# A nanobody against a DUF4907 domain

## The starting design and how it sits

The starting design is a nanobody that rests all three CDR loops on a DUF4907 domain-containing protein from Bacteroidota. Every structure and binding effect here is computed, not measured.

Target: MKQYILVLLLSSFFLTSMSQESEVVEAIEYKMVVKLDIRTETFKADTGWGYNIFLDGQQYIHQDIIPSVPEHYGFKSEEDAAKTAQFVANKIRRNIIPPSVTPQELDSLGVYEMKEK

Starting nanobody: QVQLVESGGGLVQAGGSLRLSCAASGFSVRIHAMHWYRQAPGKEREWVAAILIVGGITHYADSVKGRFTISRDNAKNTVYLQMNSLKPEDTAVYYCNVKKIINVDYADDYWGQGTQVTVSS

Numbering is sequential along each chain, not by an antibody scheme. Residues belong to the binder unless marked as the target's.

In CDR1, Arg30 forms a salt bridge with target Asp56, while Ile31 and His32 lie against the target's Leu55, Gln58 and Tyr60. In CDR2, Ile53 meets the target's Leu36, Tyr60 and Ile97. CDR3 follows the target strand around His62 and reaches the loop at target Pro67 and Ser68.

Each step makes one or more replacements in the parent sequence, the best design so far, and is compared with it.

## CDR2 and neighboring CDR1

What does I53H do in CDR2?

Result: It is strongly disfavored by the calculation and is dropped. Ile53 nestles among the target's Leu36, Tyr60 and Ile97, whereas the histidine variant has no reliable placement. A polar ring probably suits this greasy patch poorly.

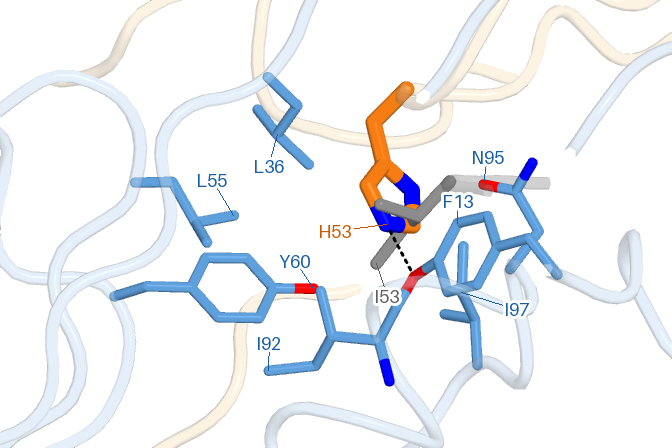
I53H near target Leu36, Tyr60 and Ile97, with the old side chain gray, the new one orange and target residues blue. Each close-up shows one of several predicted models, with close polar atoms joined by dashes; some don't hold up in repeat predictions, and the text doesn't count them.

How do R30K in CDR1 and V54N in CDR2 fare together?

Result: The pair brings a large predicted loss and is discarded. In the parent sequence, Arg30 bonds to target Asp56 and the backbone of target Val34, and Val54 leans on target Arg93 and Asn95. The variant cannot be docked with confidence, and this step cannot say which replacement is responsible.

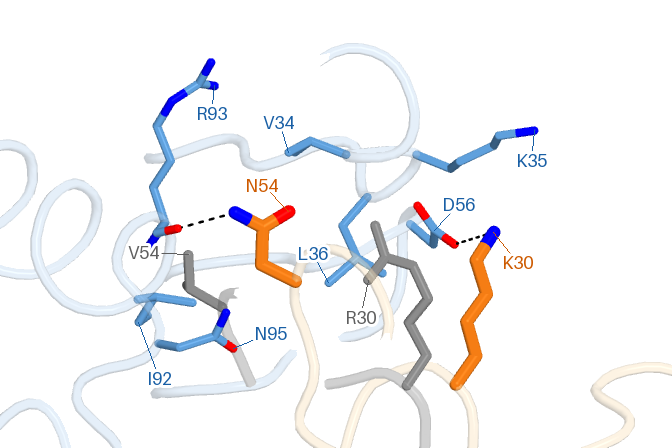
R30K and V54N with target Val34, Asp56, Arg93 and Asn95.

What follows from G56V in CDR2?

Result: The design comes out behind in the prediction and is set aside. Gly56 only grazes target Val33, valine makes no lasting contact, and Arg30 loses its hydrogen bond to target Val34. The loop may depend on glycine's backbone freedom.

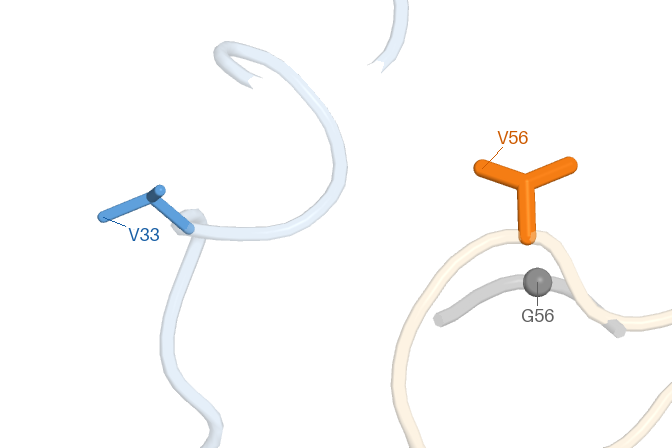
G56V beside target Val33.

How does I53D affect CDR2?

Result: By the model, this variant is far less likely to bind, so isoleucine stays. Its nonpolar contacts give way to an uncertain pose. Burying a charge against target Leu36 and Ile97 would plausibly be costly.

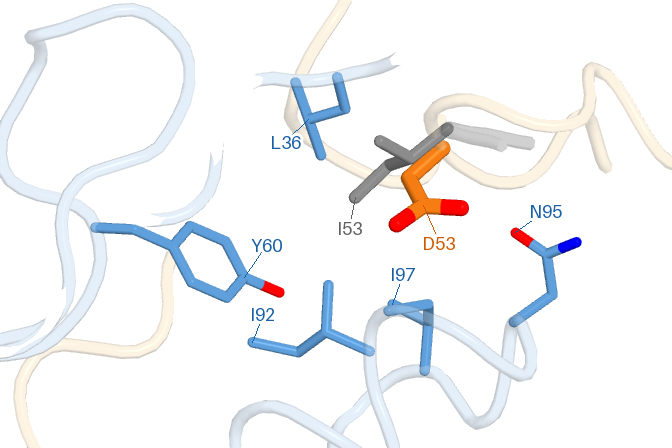
I53D among target Leu36, Tyr60 and Ile97.

## Side chains across the binding face

What happens with R30Y in CDR1 and V104Y in CDR3?

Result: The combination is computed to be unfavorable and is not kept. Tyr30 trades the salt bridge for hydrogen bonds to target Asp56 and Gln58. Tyr104 reaches target Ser100 and Val101 but gives up valine's contacts with target Val88 and Pro99. Either exchange could account for the loss.

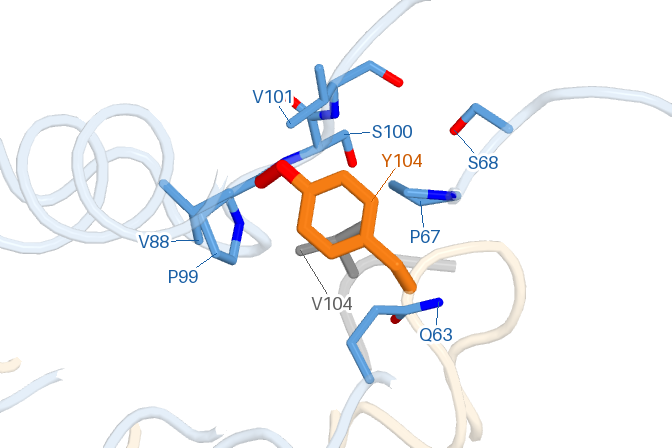
V104Y near target Gln63, Pro67, Val88 and Pro99.

What is the effect of D105W in CDR3?

Result: A predicted loss leaves the parent sequence in place. Asp105 hydrogen-bonds to both the side chain and the backbone of target Ser68. Tryptophan instead lies against the target's Ile65, Pro67 and His72, the binder shifts, and Val104 leaves target Pro99. The added surface apparently fails to repay the lost bonds.

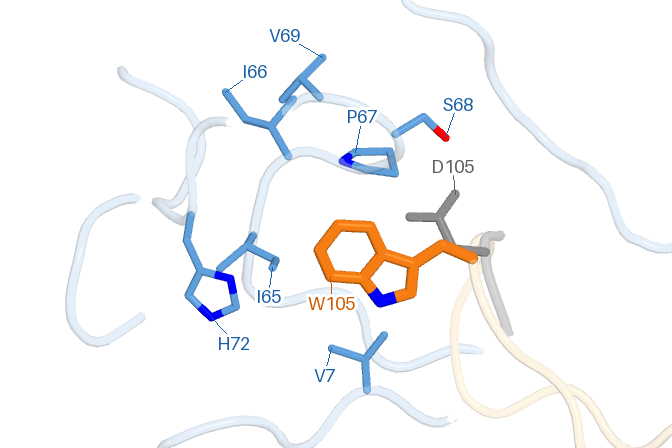
D105W with target Ile65, Pro67, Ser68 and His72.

How does CDR1 respond to I31N?

Result: The variant falls far behind in the prediction and is dropped. Ile31 covers target Leu55 and Gln58, but with asparagine no dependable pose emerges. This suggests that the position needs nonpolar bulk.

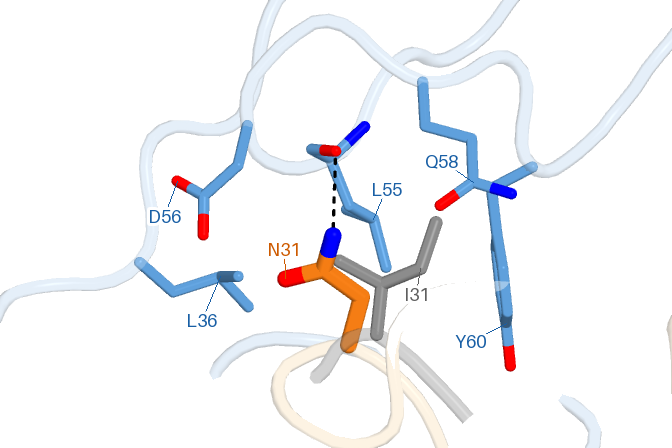
I31N beside target Leu55 and Gln58.

What does I53Y bring to CDR2?

Result: It is computed to be highly unfavorable, and Ile53 remains. As with histidine and aspartate, the model finds no convincing complex. The patch around target Tyr60 and Ile97 seems to need an aliphatic shape, with little allowance for rings or polar groups.

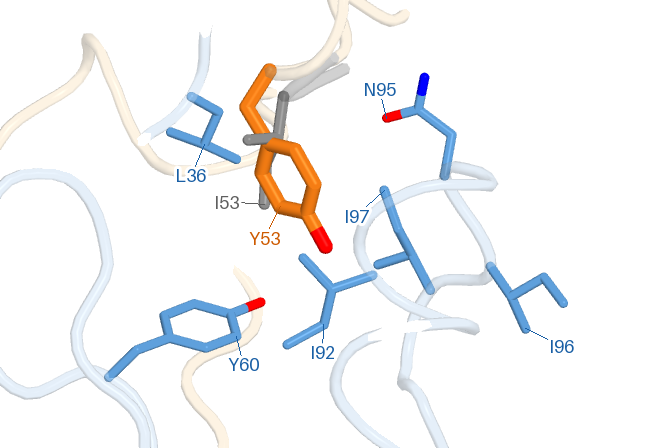
I53Y among target Leu36, Tyr60 and Ile97.

## The edges of the interface

What comes of Y106E in CDR3?

Result: It is favored by the calculation and joins the parent sequence. Neither tyrosine nor glutamate holds a steady contact with the target, although Ile53 now also touches target Leu55. The contacts offer no direct explanation for the gain.

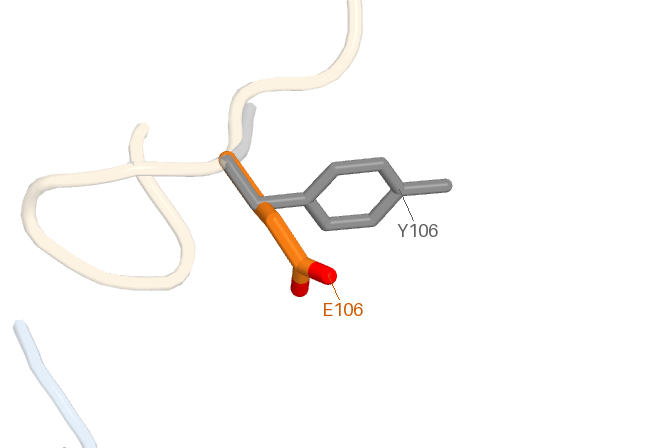
Y106E, with no target residue close enough to be drawn.

How do S28T in CDR1 and N103T in CDR3 perform?

Result: Together they give a predicted gain, and both are carried forward. Ser28 merely brushes target Gln58, whereas Thr28 hydrogen-bonds to it. Thr103 rests on target Gln63, as asparagine does. The new bond may help, but neither replacement is tested alone.

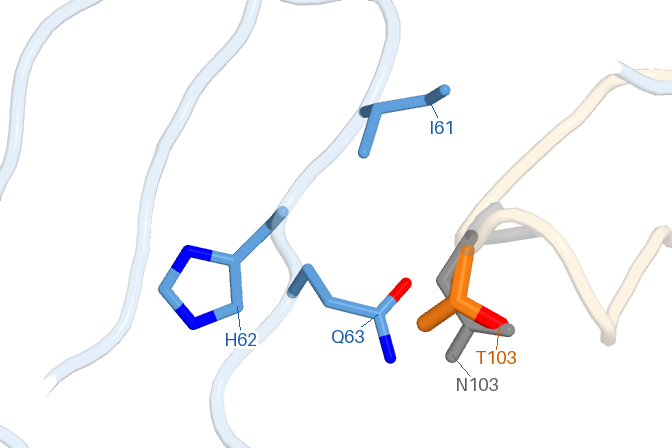
N103T near target Ile61, His62 and Gln63.

What changes with L52Y in CDR2 and T103W in CDR3?

Result: The model rates this design less likely to bind, and it is discarded. Tyr52 keeps leucine's contact with target Asn95. Trp103 extends beyond target Gln63 to target Asp64 and Ile65, but His32 leaves target Tyr60. New contacts at the edge may come at the center's expense.

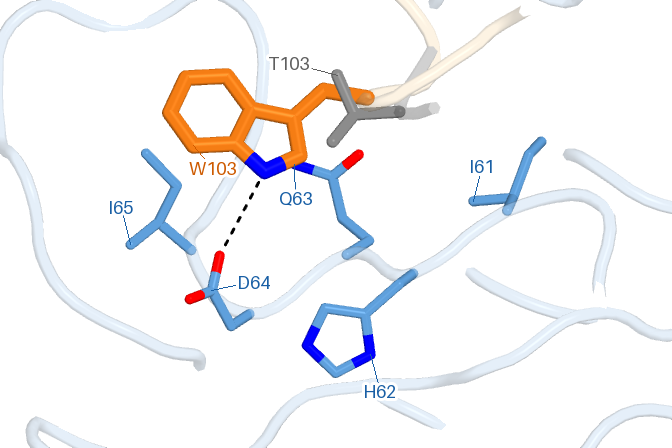
T103W alongside target Gln63, Asp64 and Ile65.

## Around target Ile97 and the CDR3 strand

What do A33L in CDR1 and V104E in CDR3 do?

Result: The calculation strongly disfavors the pair, so neither is kept. Leu33 touches target Ile97, as alanine does, while His32 loses target Tyr60. Glu104 hydrogen-bonds to target Tyr51 but lacks valine's contacts with target Val88 and Pro99. Tyr104 lacks them too, hinting that valine fits best, though both variants carry a second replacement.

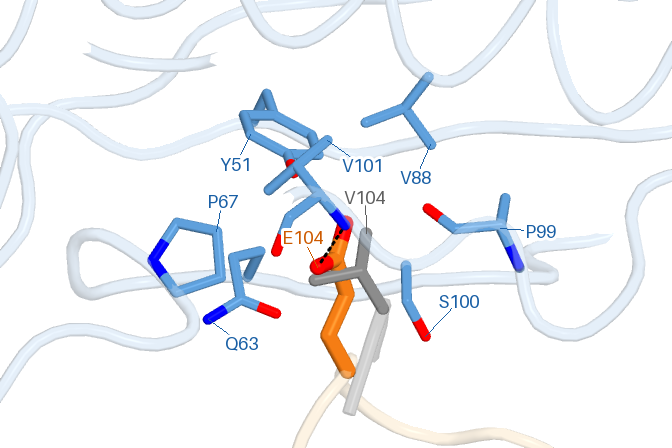
V104E with target Tyr51, Pro67, Val88 and Pro99.

How does A33V fare in CDR1?

Result: It comes out ahead in the prediction and enters the parent sequence. Valine retains alanine's contact with target Ile97, and Ile101 now meets that residue too. A modest increase in size probably tightens this nonpolar cluster.

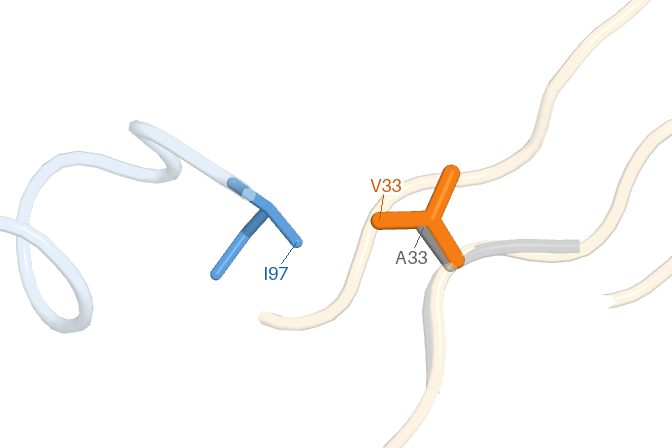
A33V against target Ile97.

What difference does I102V make in CDR3?

Result: The prediction is essentially unchanged, and Ile102 stays. Both residues make the same backbone-to-backbone hydrogen bond with target His62, which likely explains why one methyl group matters so little.

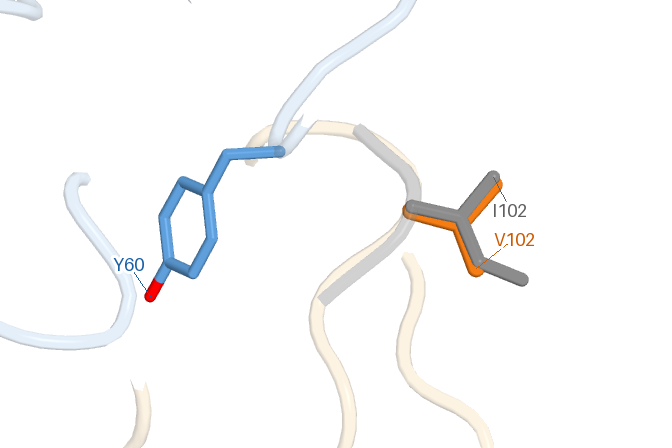
I102V near target Tyr60, with the old binder laid onto the new pose.

What about I57L in CDR2 with I101V in CDR3?

Result: The pair is computed to be about neutral and is not adopted. Position 57 only skims target Asn95 either way. The shorter Val101 loses target Ile97 but keeps the target's Tyr60, Ile61 and Pro98, which may be enough.

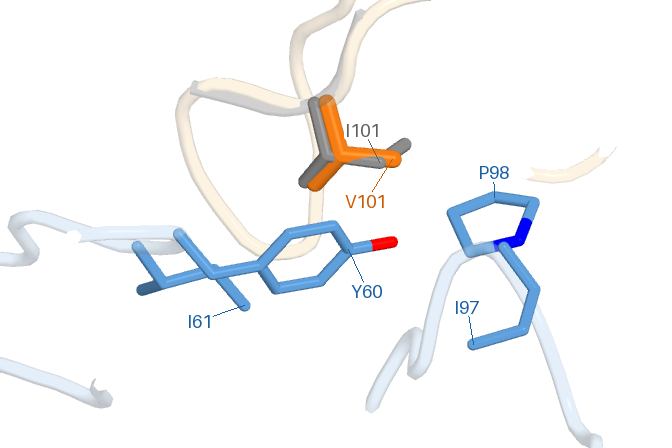
I101V with target Tyr60, Ile61, Ile97 and Pro98.

How do R30K in CDR1 and I101L in CDR3 combine?

Result: This design is more likely to bind, by the model, and becomes the parent sequence. Lys30 preserves the salt bridge to target Asp56, while its backbone partner changes from target Val34 to target Lys35. Leu101 exchanges target Ile97 for target Pro99. In the framework, Ser71 meets target Tyr30 and Arg72 forms a salt bridge with target Glu29, although Ile53 leaves target Leu36.

The credit cannot be divided. Still, lysine's tolerance here casts suspicion on V54N in the earlier pairing, albeit in a different background.

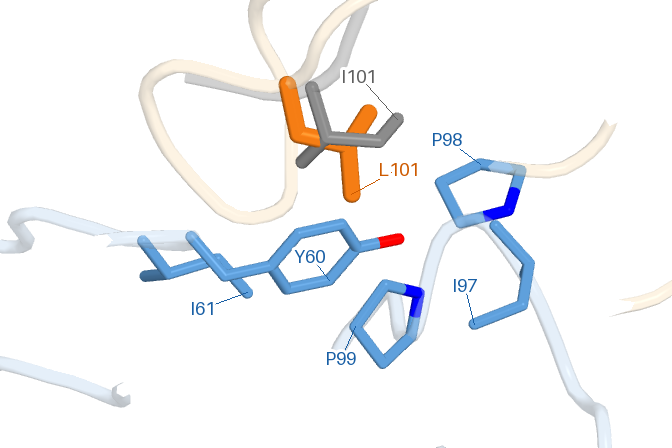
I101L near target Tyr60, Ile61, Pro98 and Pro99.

What does V54Y do in CDR2?

Result: It produces a predicted loss, so valine is retained. Tyrosine keeps the backbone hydrogen bond to target Asn95 but lies on target Val34 and Leu36 instead of target Arg93 and Asn95. Ile53 loses target Tyr60, and the framework contacts disappear. The large ring may disturb how the whole binder sits.

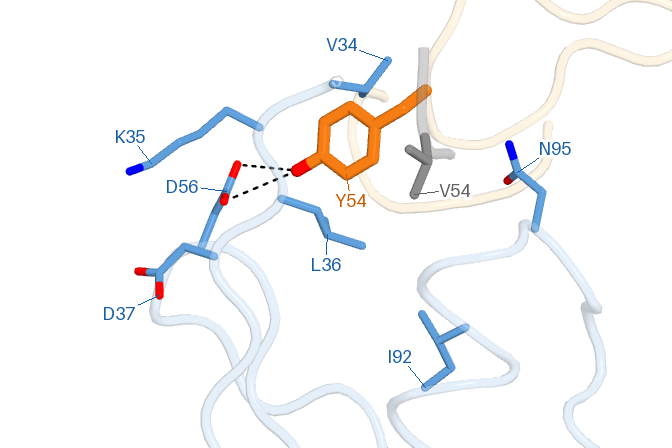
V54Y near target Val34, Leu36 and Asn95.

## The whole interface

The best design carries S28T, R30K, A33V, I101L, N103T and Y106E. It comes out far ahead of the start in the prediction, with a confidently modelled interface.

Best design: QVQLVESGGGLVQAGGSLRLSCAASGFTVKIHVMHWYRQAPGKEREWVAAILIVGGITHYADSVKGRFTISRDNAKNTVYLQMNSLKPEDTAVYYCNVKKLITVDEADDYWGQGTQVTVSS

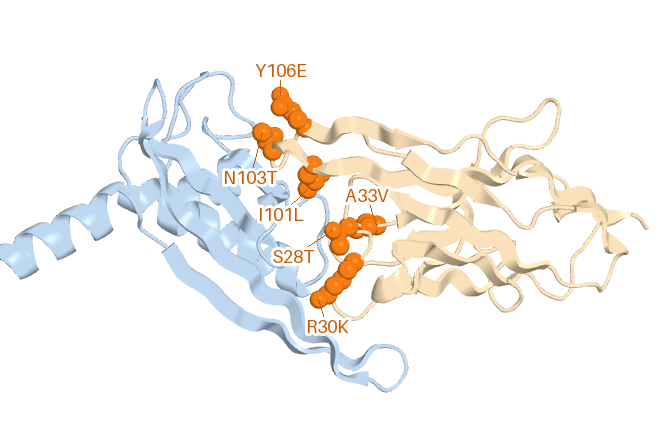
The whole complex, with the target pale blue, the binder pale orange and side chains that differ from the start as orange spheres.

## What this target wants

The predictions favor an aliphatic center. Ile31 and Ile53 cover the region of target Leu55 and Tyr60, Val33 meets target Ile97, and Val54 rests on target Arg93 and Asn95. In CDR3, Leu101 and Val104 fit against the target's Pro98 and Pro99 loop, though the evidence for these two comes from paired replacements.

Around that center, the favored design places Thr28 at target Gln58, a positive charge at position 30 opposite target Asp56, Arg72 at target Glu29, and Asp105 at target Ser68. Position 102 binds through its backbone and accepts isoleucine or valine. Glutamate is preferred to tyrosine at 106, for reasons the contacts leave open.

The calculations argue most strongly against rings or polar groups at 53 and asparagine at 31. They also favor keeping Gly56 and avoiding bulky aromatics at 54 and 105. Every step that introduces tyrosine or tryptophan is disfavored, so a close fit appears to serve this target better than added bulk.